Client: Which surface of the target, a YcfA family protein, does this nanobody cover?

The target sequence is MAKLPNPTGEELIAALQKIGFCVIRQKGSHVRMKHEDNRVVSIPVHAGKTIGKGLLLKILRDTDLSKDELLDILR

The starting nanobody is QLQLVESGGGLVQAGGSMRLSCAASGSLTYVQMGWHRQAPGKQRELVAAIFGGNTYYDDSVKGRFTISRDNTKNTVYLQMNSLKVEDTAVYYCARLVTEGGRFIFYWGQGTQVTVSS

Folding the sequences together gives this model.
Amino acid sequence: MAKLPNPTGEELIAALQKIGFCVIRQKGSHVRMKHEDNRVVSIPVHAGKTIGKGLLLKILRDTDLSKDELLDILR
Amino acid sequence: QLQLVESGGGLVQAGGSMRLSCAASGSLTYVQMGWHRQAPGKQRELVAAIFGGNTYYDDSVKGRFTISRDNTKNTVYLQMNSLKVEDTAVYYCARLVTEGGRFIFYWGQGTQVTVSS
Repeated sequence: MAKLPNPTGEELIAALQKIGFCVIRQKGSHVRMKHEDNRVVSIPVHAGKTIGKGLLLKILRDTDLSKDELLDILR
Repeated sequence: QLQLVESGGGLVQAGGSMRLSCAASGSLTYVQMGWHRQAPGKQRELVAAIFGGNTYYDDSVKGRFTISRDNTKNTVYLQMNSLKVEDTAVYYCARLVTEGGRFIFYWGQGTQVTVSS
């Protein structure tokens, strides 16, 4: 909890792209991303708004990322 | 502004090969580029994408299609091998752009690929 970052949706999408997730489509405010290994995630994007902690933890589970791995790709 | 021009489409027999090209008016560095296709009566779907050193392929084309790019020519290619009738579609080159917190695909005009049995 104390180490969990506060990225915006755009920042998280850019970080996930570094590790092979590609944007498939955007439907409303949600961007769907998919990796070659079939991992799928949806990221809400609202200008200037950070992703809520509950949703971020769900995204970590869906992407199979640890908090430390997320911090590394956000840098 | 952004211009994407596809070429290389046409008629090909099943089992054949075809290479599509997409000339872009701007740099491809740090931009997700891709190929989407739209078959009659279906939604446009992502077929392949490239960003940095990473590529993505839809399961329906994996092993048969290869996306590549030449950053010096600002050109993206789609090599299509072992073509099937189900691959028949209009193929669109796409550039992913972020504007005002929105992720938008900018499309070319498309090139028809028809695979005959």

Consultant: It lies across a strand, the neighboring helix and nearby loops, a surface that mixes hydrophobic and charged side chains with exposed backbone. All structures and outcomes here are computed, with none measured at the bench. Numbering runs sequentially along each chain, without an antibody scheme, and residues are the binder's unless I assign them to the target. Each variant is compared with the parent, the best design so far.

Client: What does F105W do? In CDR3, F105 rests on target V23 and I24.

Consultant: The modelled interaction gets weaker, so the parent stays. Tryptophan keeps target V23 but loses I24, suggesting that the larger ring fits less well in this setting.

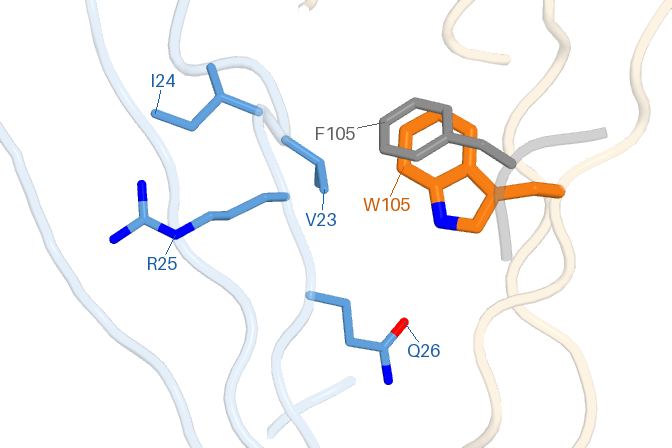
F105W beside target V23, I24, R25 and Q26, with the old side chain gray, the new one orange and target residues blue. The close-ups each come from a single predicted structure, whose polar contacts are dashed; the description keeps to bonds found in a majority of the models.

Client: And N54R in CDR2? N54 hydrogen-bonds to the backbone of target K18 and touches G20.

Consultant: It is a poorer predicted binder. Arginine keeps those contacts and adds target I19, while Y56 loses target I24. The extra reach may not repay the cost of ordering a long side chain.

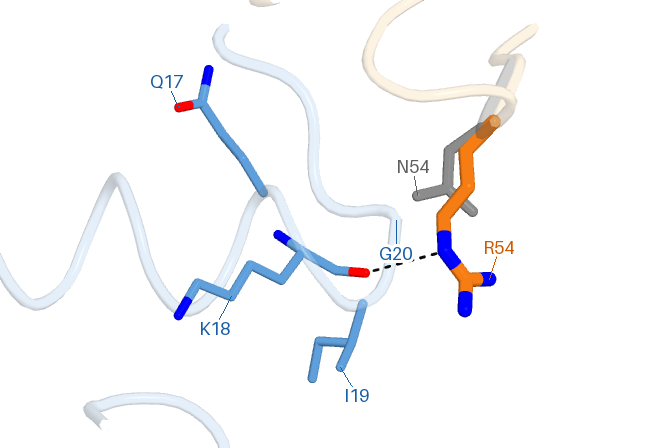
N54R with target Q17, K18, I19 and G20.

Client: L96, in CDR3, sits against target V23. What about L96I?

Consultant: That is computed to be unfavorable. Isoleucine still meets target V23, but Y56 and F105 both lose target I24. Branching nearer the backbone may shift the surrounding rings.

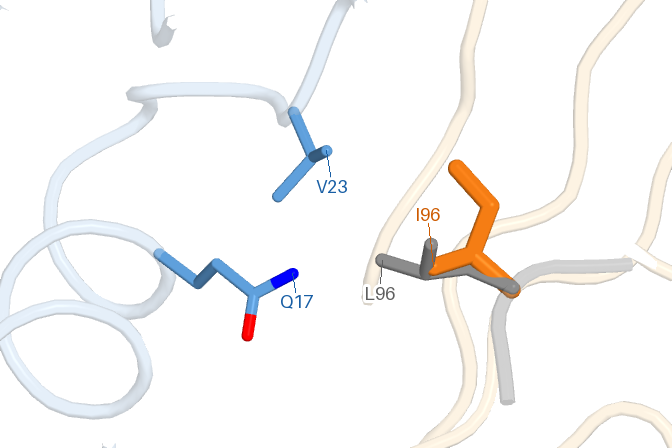
L96I with target Q17 and V23.

Client: How do L28V and T98L fare together? L28 in CDR1 has no lasting contact, and T98 in CDR3 grazes target E10.

Consultant: The modelled interaction gets stronger, and both are carried forward. L98 lies against target E10, and F51 gains target G20, F21 and C22, while V28 stays out of contact. Leucine plausibly covers the glutamate's carbon stem better, though neither substitution is assessed alone.

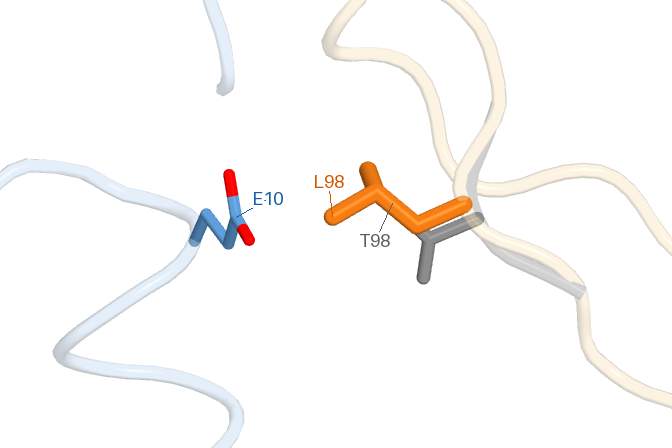
T98L beside target E10.

Client: Take A49Y with N54E, both in CDR2. A49 touches target C22, while N54 now bonds to the backbone of target Q17 and touches G20.

Consultant: This is a much poorer predicted binder, with no reliable placement on the target. Tyrosine may crowd a small space, or glutamate may suit the backbone carbonyls badly, but their effects cannot be separated.

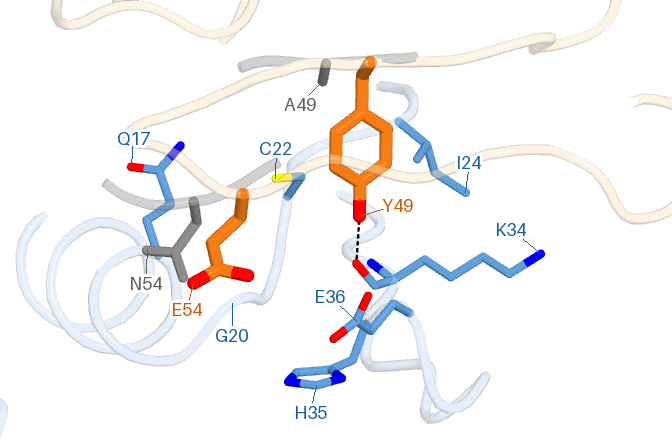
A49Y and N54E with target Q17, G20, C22, I24 and K34 to E36.

Client: What about Q32F with Y57N? Q32 in CDR1 lies against target C22 and V23, hydrogen-bonding to Q17 and the V23 backbone. In CDR2, the Y57 backbone bonds to target E36.

Consultant: The pair is computed to be strongly unfavorable, and the binding arrangement becomes uncertain. Phenylalanine cannot make glutamine's side-chain hydrogen bonds, a plausible cost, although Y57N may contribute.

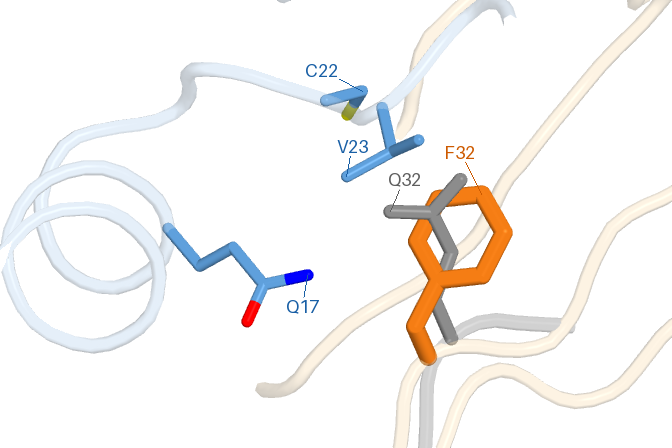
Q32F with target Q17, C22 and V23.

Client: And F103Y? This CDR3 ring contacts target E10, I13, V31 and V45, and its backbone bonds to target Q26.

Consultant: The variant is a better predicted binder and becomes the parent. Tyrosine keeps the same contacts, so they do not explain the gain. Its hydroxyl may suit the polar rim of this hydrophobic patch.

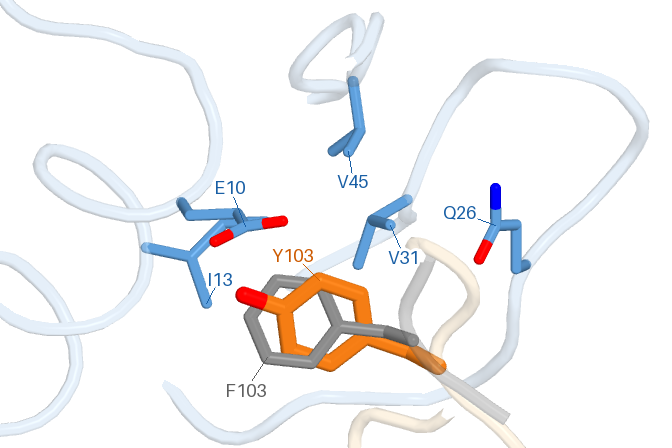
F103Y among target E10, I13, Q26, V31 and V45.

Client: Suppose Y57K comes with Y103R. Y57 only brushes target E36 here, and Y103 covers the patch we just discussed.

Consultant: The modelled interaction weakens. K57 gains a salt bridge and a backbone hydrogen bond to target E36, but R103 leaves the patch and only skims target Q26. Losing the ring's packing probably outweighs the new charge pair.

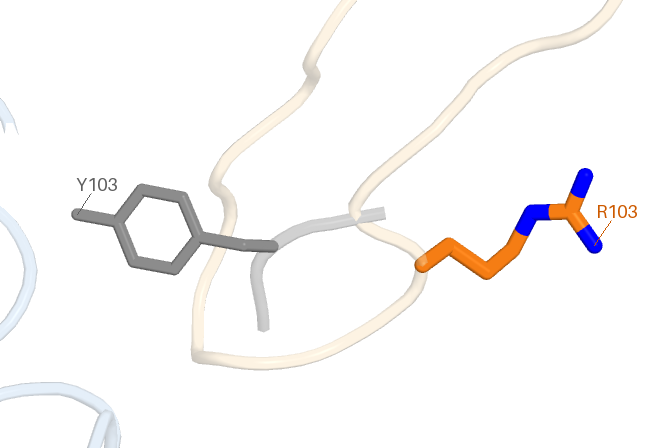
Y103R, with the old binder laid onto the new pose and no target residue close enough to draw.

Client: How about Y56R with R102V? Y56 in CDR2 contacts target C22, K34, H35 and E36. R102 in CDR3 touches target Q26 and bonds to the G28 backbone.

Consultant: Predicted binding is far weaker, and no dependable complex emerges. Arginine near target K34 may be repelled, and valine cannot supply a side-chain hydrogen bond, so either could be responsible.

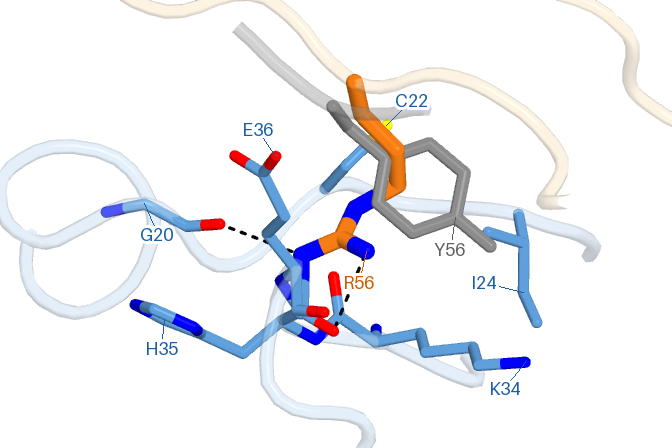
Y56R with target G20, C22, I24, K34, H35 and E36.

Client: What happens with F51I and L96W? F51 in CDR2 spans target Q17, G20, F21 and C22, and L96 meets target V23.

Consultant: They are computed to be highly unfavorable. W96 keeps target V23 and bonds to its backbone, but I51 only grazes target Q17, and Y103 loses target E10 and V45. Removing a flat ring while adding bulk elsewhere may tilt the binder.

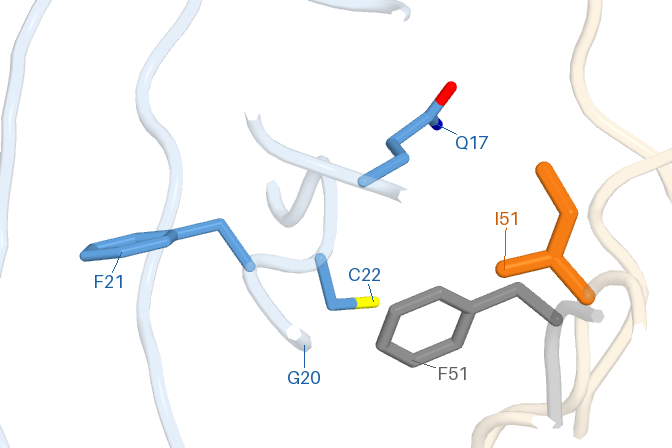
F51I with target Q17, G20, F21 and C22.

Client: And F105I, replacing the ring against target V23 and I24?

Consultant: The modelled interaction gets much weaker. Isoleucine scarcely reaches target I24 and R25, and Y103 loses target E10. Hydrophobicity alone seems insufficient without a ring's reach and shape.

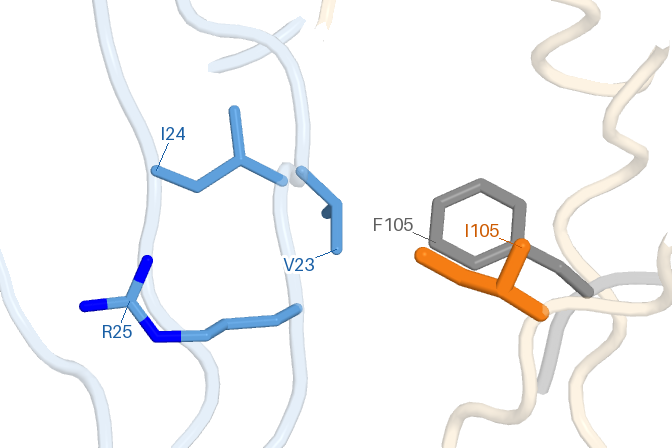
F105I with target V23, I24 and R25.

Client: Consider L96Y with R102E. L96 touches target V23, and R102 engages target Q26 and G28.

Consultant: That makes a far poorer predicted binder. Y96 retains target V23, but E102 disengages, Y103 loses target E10 and F105 loses target I24. Added bulk, charge reversal or both may unsettle CDR3.

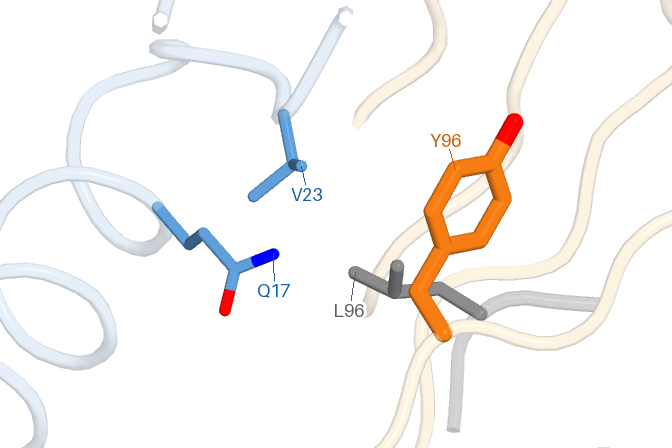
L96Y with target Q17 and V23.

Client: What of Q32I with Y103L? Q32 bonds to target Q17 and V23, and Y103 covers the patch around target I13.

Consultant: The combination is computed to be very unfavorable, leaving the binder's position unresolved. It removes both a hydrogen-bonding amide and a broad ring, which probably loosens separate parts of the interface at once.

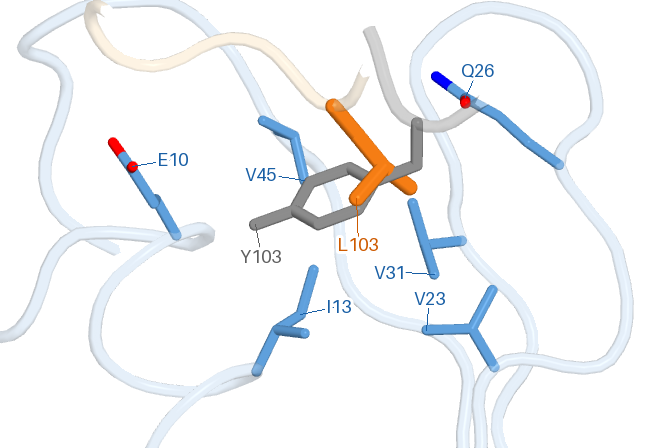
Y103L with target E10, I13, V23, Q26, V31 and V45.

Client: And N54D with Y56N? N54 touches target G20 and bonds to the Q17 and K18 backbone, while Y56 spans target C22 and K34 to E36.

Consultant: The modelled interaction is much weaker. N56 bonds to the backbone of target G20 and K34, but D54 loses its hydrogen bonds and F51 loses target G20, F21 and C22. Aspartate's side chain cannot donate to a carbonyl, which may be part of the cause.

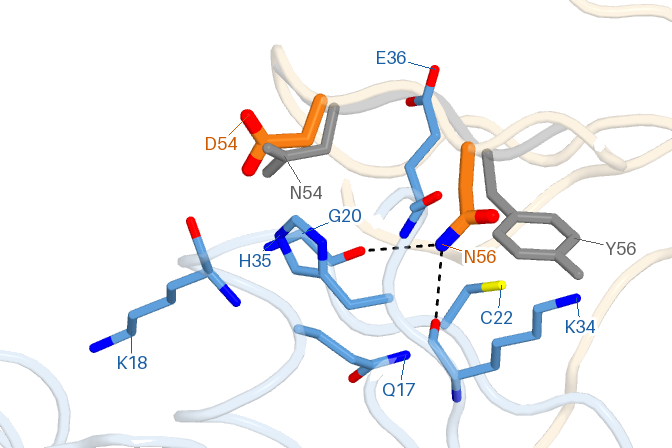
N54D and Y56N with target Q17, K18, G20, C22 and K34 to E36.

Client: How does F105W fare in this parent, where F105 still contacts target V23 and I24?

Consultant: It is a much poorer predicted binder. W105 holds only target V23, and F51 loses target G20, F21 and C22, although K62 gains a salt bridge to target E36. The larger ring may change how the whole binder sits.

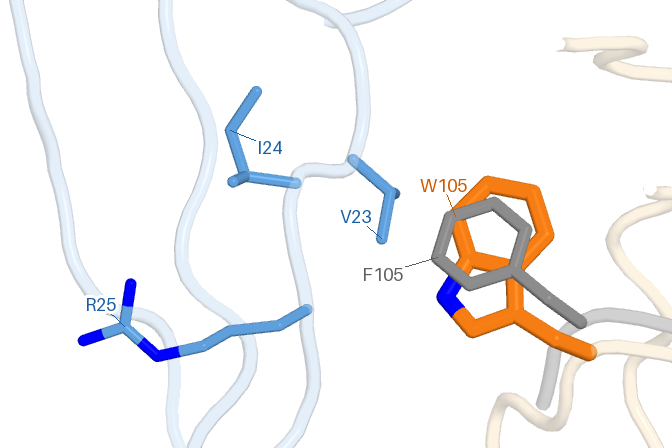
F105W with target V23, I24 and R25.

Client: What about Q32K with Y103F, changing the amide bonded to target Q17 and V23 and the ring beside target I13?

Consultant: This is computed to be strongly unfavorable, with no trustworthy arrangement of the complex. An earlier parent docks with F103 and differs from this variant only by Q32K, which points to lysine. It probably fails to reproduce glutamine's ability to both donate and accept hydrogen bonds.

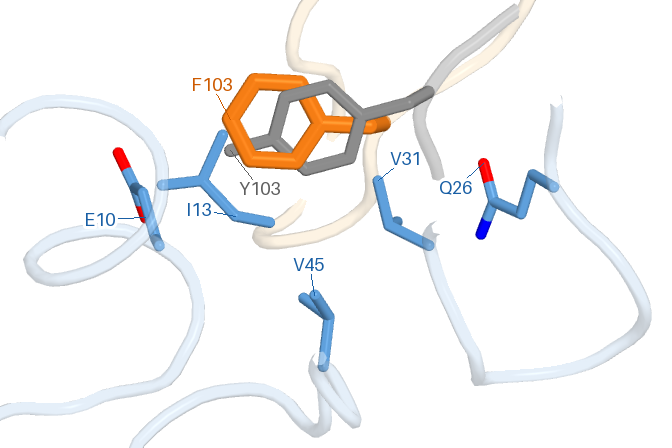
Y103F with target E10, I13, Q26, V31 and V45.

Client: And R102H with F105V? R102 reaches target Q26 and G28, and F105 lies on target V23 and I24.

Consultant: Predicted binding weakens greatly. H102 just brushes target Q26, V105 has no lasting contact, and F51 loses target G20, F21 and C22. Both replacements may be too short.

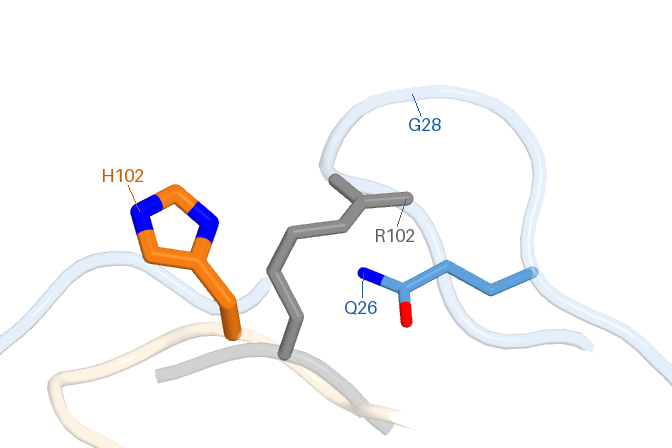
R102H with target Q26 and G28.

Client: What about M33T with F105W? M33 in CDR1 has no lasting target contact, and F105 touches target V23 and I24.

Consultant: The modelled interaction gets stronger, and both enter the parent. W105 keeps target V23 and hydrogen-bonds to Q26, and framework L46 gains target I24, although N54 loses target K18 and G20 and R102 loses target G28. Since F105W alone is computed to be unfavorable in the same parent, M33T makes the difference. T33 has no lasting target contact either, so it may act within the binder to accommodate the ring.

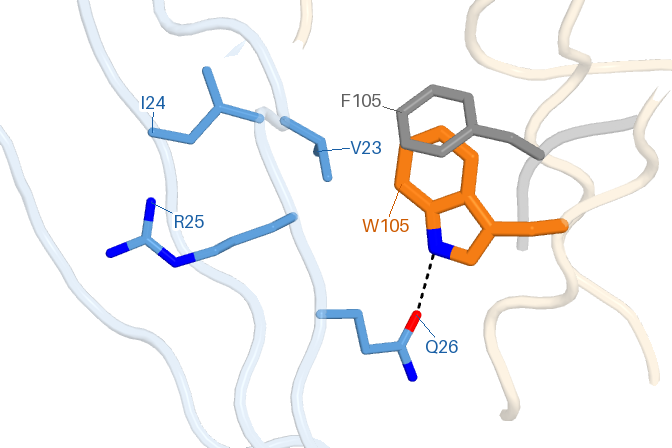
F105W with target V23, I24, R25 and Q26.

Client: How do Y56N and Y103M fare? Y56 contacts target C22, K34 and E36. Y103 now bonds to the backbone of target E10 and lies against E10, I13 and V45.

Consultant: The variant is a poorer predicted binder and is not kept. M103 still covers the hydrophobic patch, but N56 retains only target C22, and Y57 loses its bond to target E36. Reduced coverage there may explain the result, though methionine could share the cost.

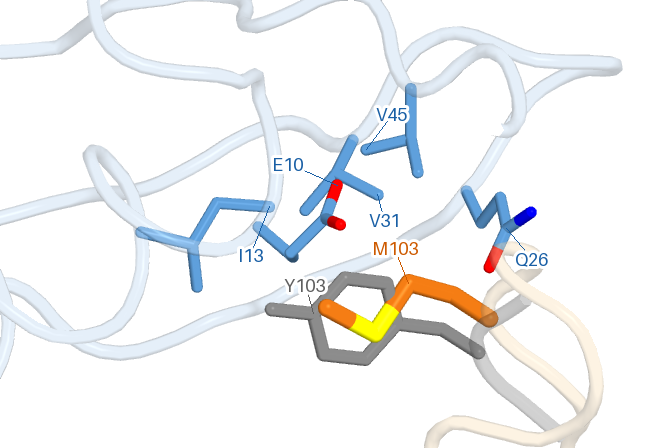
Y103M with target E10, I13, Q26, V31 and V45.

Client: Which design is best overall?

Consultant: The one carrying L28V, M33T, T98L, F103Y and F105W. It is a far better predicted binder than the start, with a confidently modelled interface.

Its sequence is QLQLVESGGGLVQAGGSMRLSCAASGSVTYVQTGWHRQAPGKQRELVAAIFGGNTYYDDSVKGRFTISRDNTKNTVYLQMNSLKVEDTAVYYCARLVLEGGRYIWYWGQGTQVTVSS

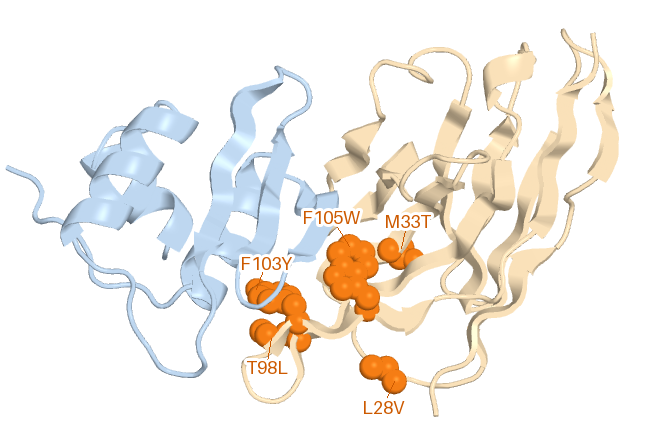
The whole final complex, with the target pale blue, the binder pale orange and side chains that differ from the start as orange spheres.

Client: So what does this target want from a binder?

Consultant: The predictions favor a hydrogen-bonding center surrounded by aromatic packing. Q32 supplies an amide for target Q17 and the V23 backbone, with leucine at 96 also against target V23. In CDR2, they favor F51 across target Q17 and G20 to C22, Y56 toward target K34 and E36, and a neutral asparagine at 54. In CDR3, they favor tyrosine at 103 over target I13 and V45, with L98 beside target E10. Position 105 prefers a ring, either phenylalanine or, when accompanied by T33, tryptophan.

They argue against lysine at 32, arginine at 54 and isoleucine at 96 or 105. With less certainty, because the substitutions come in pairs, they also discourage bulky rings at 49 or 96, acids at 54, replacing R102, and giving up the rings at 51, 56 or 103. A new salt bridge or hydrogen bond is not expected to help if that aromatic packing is lost along the way.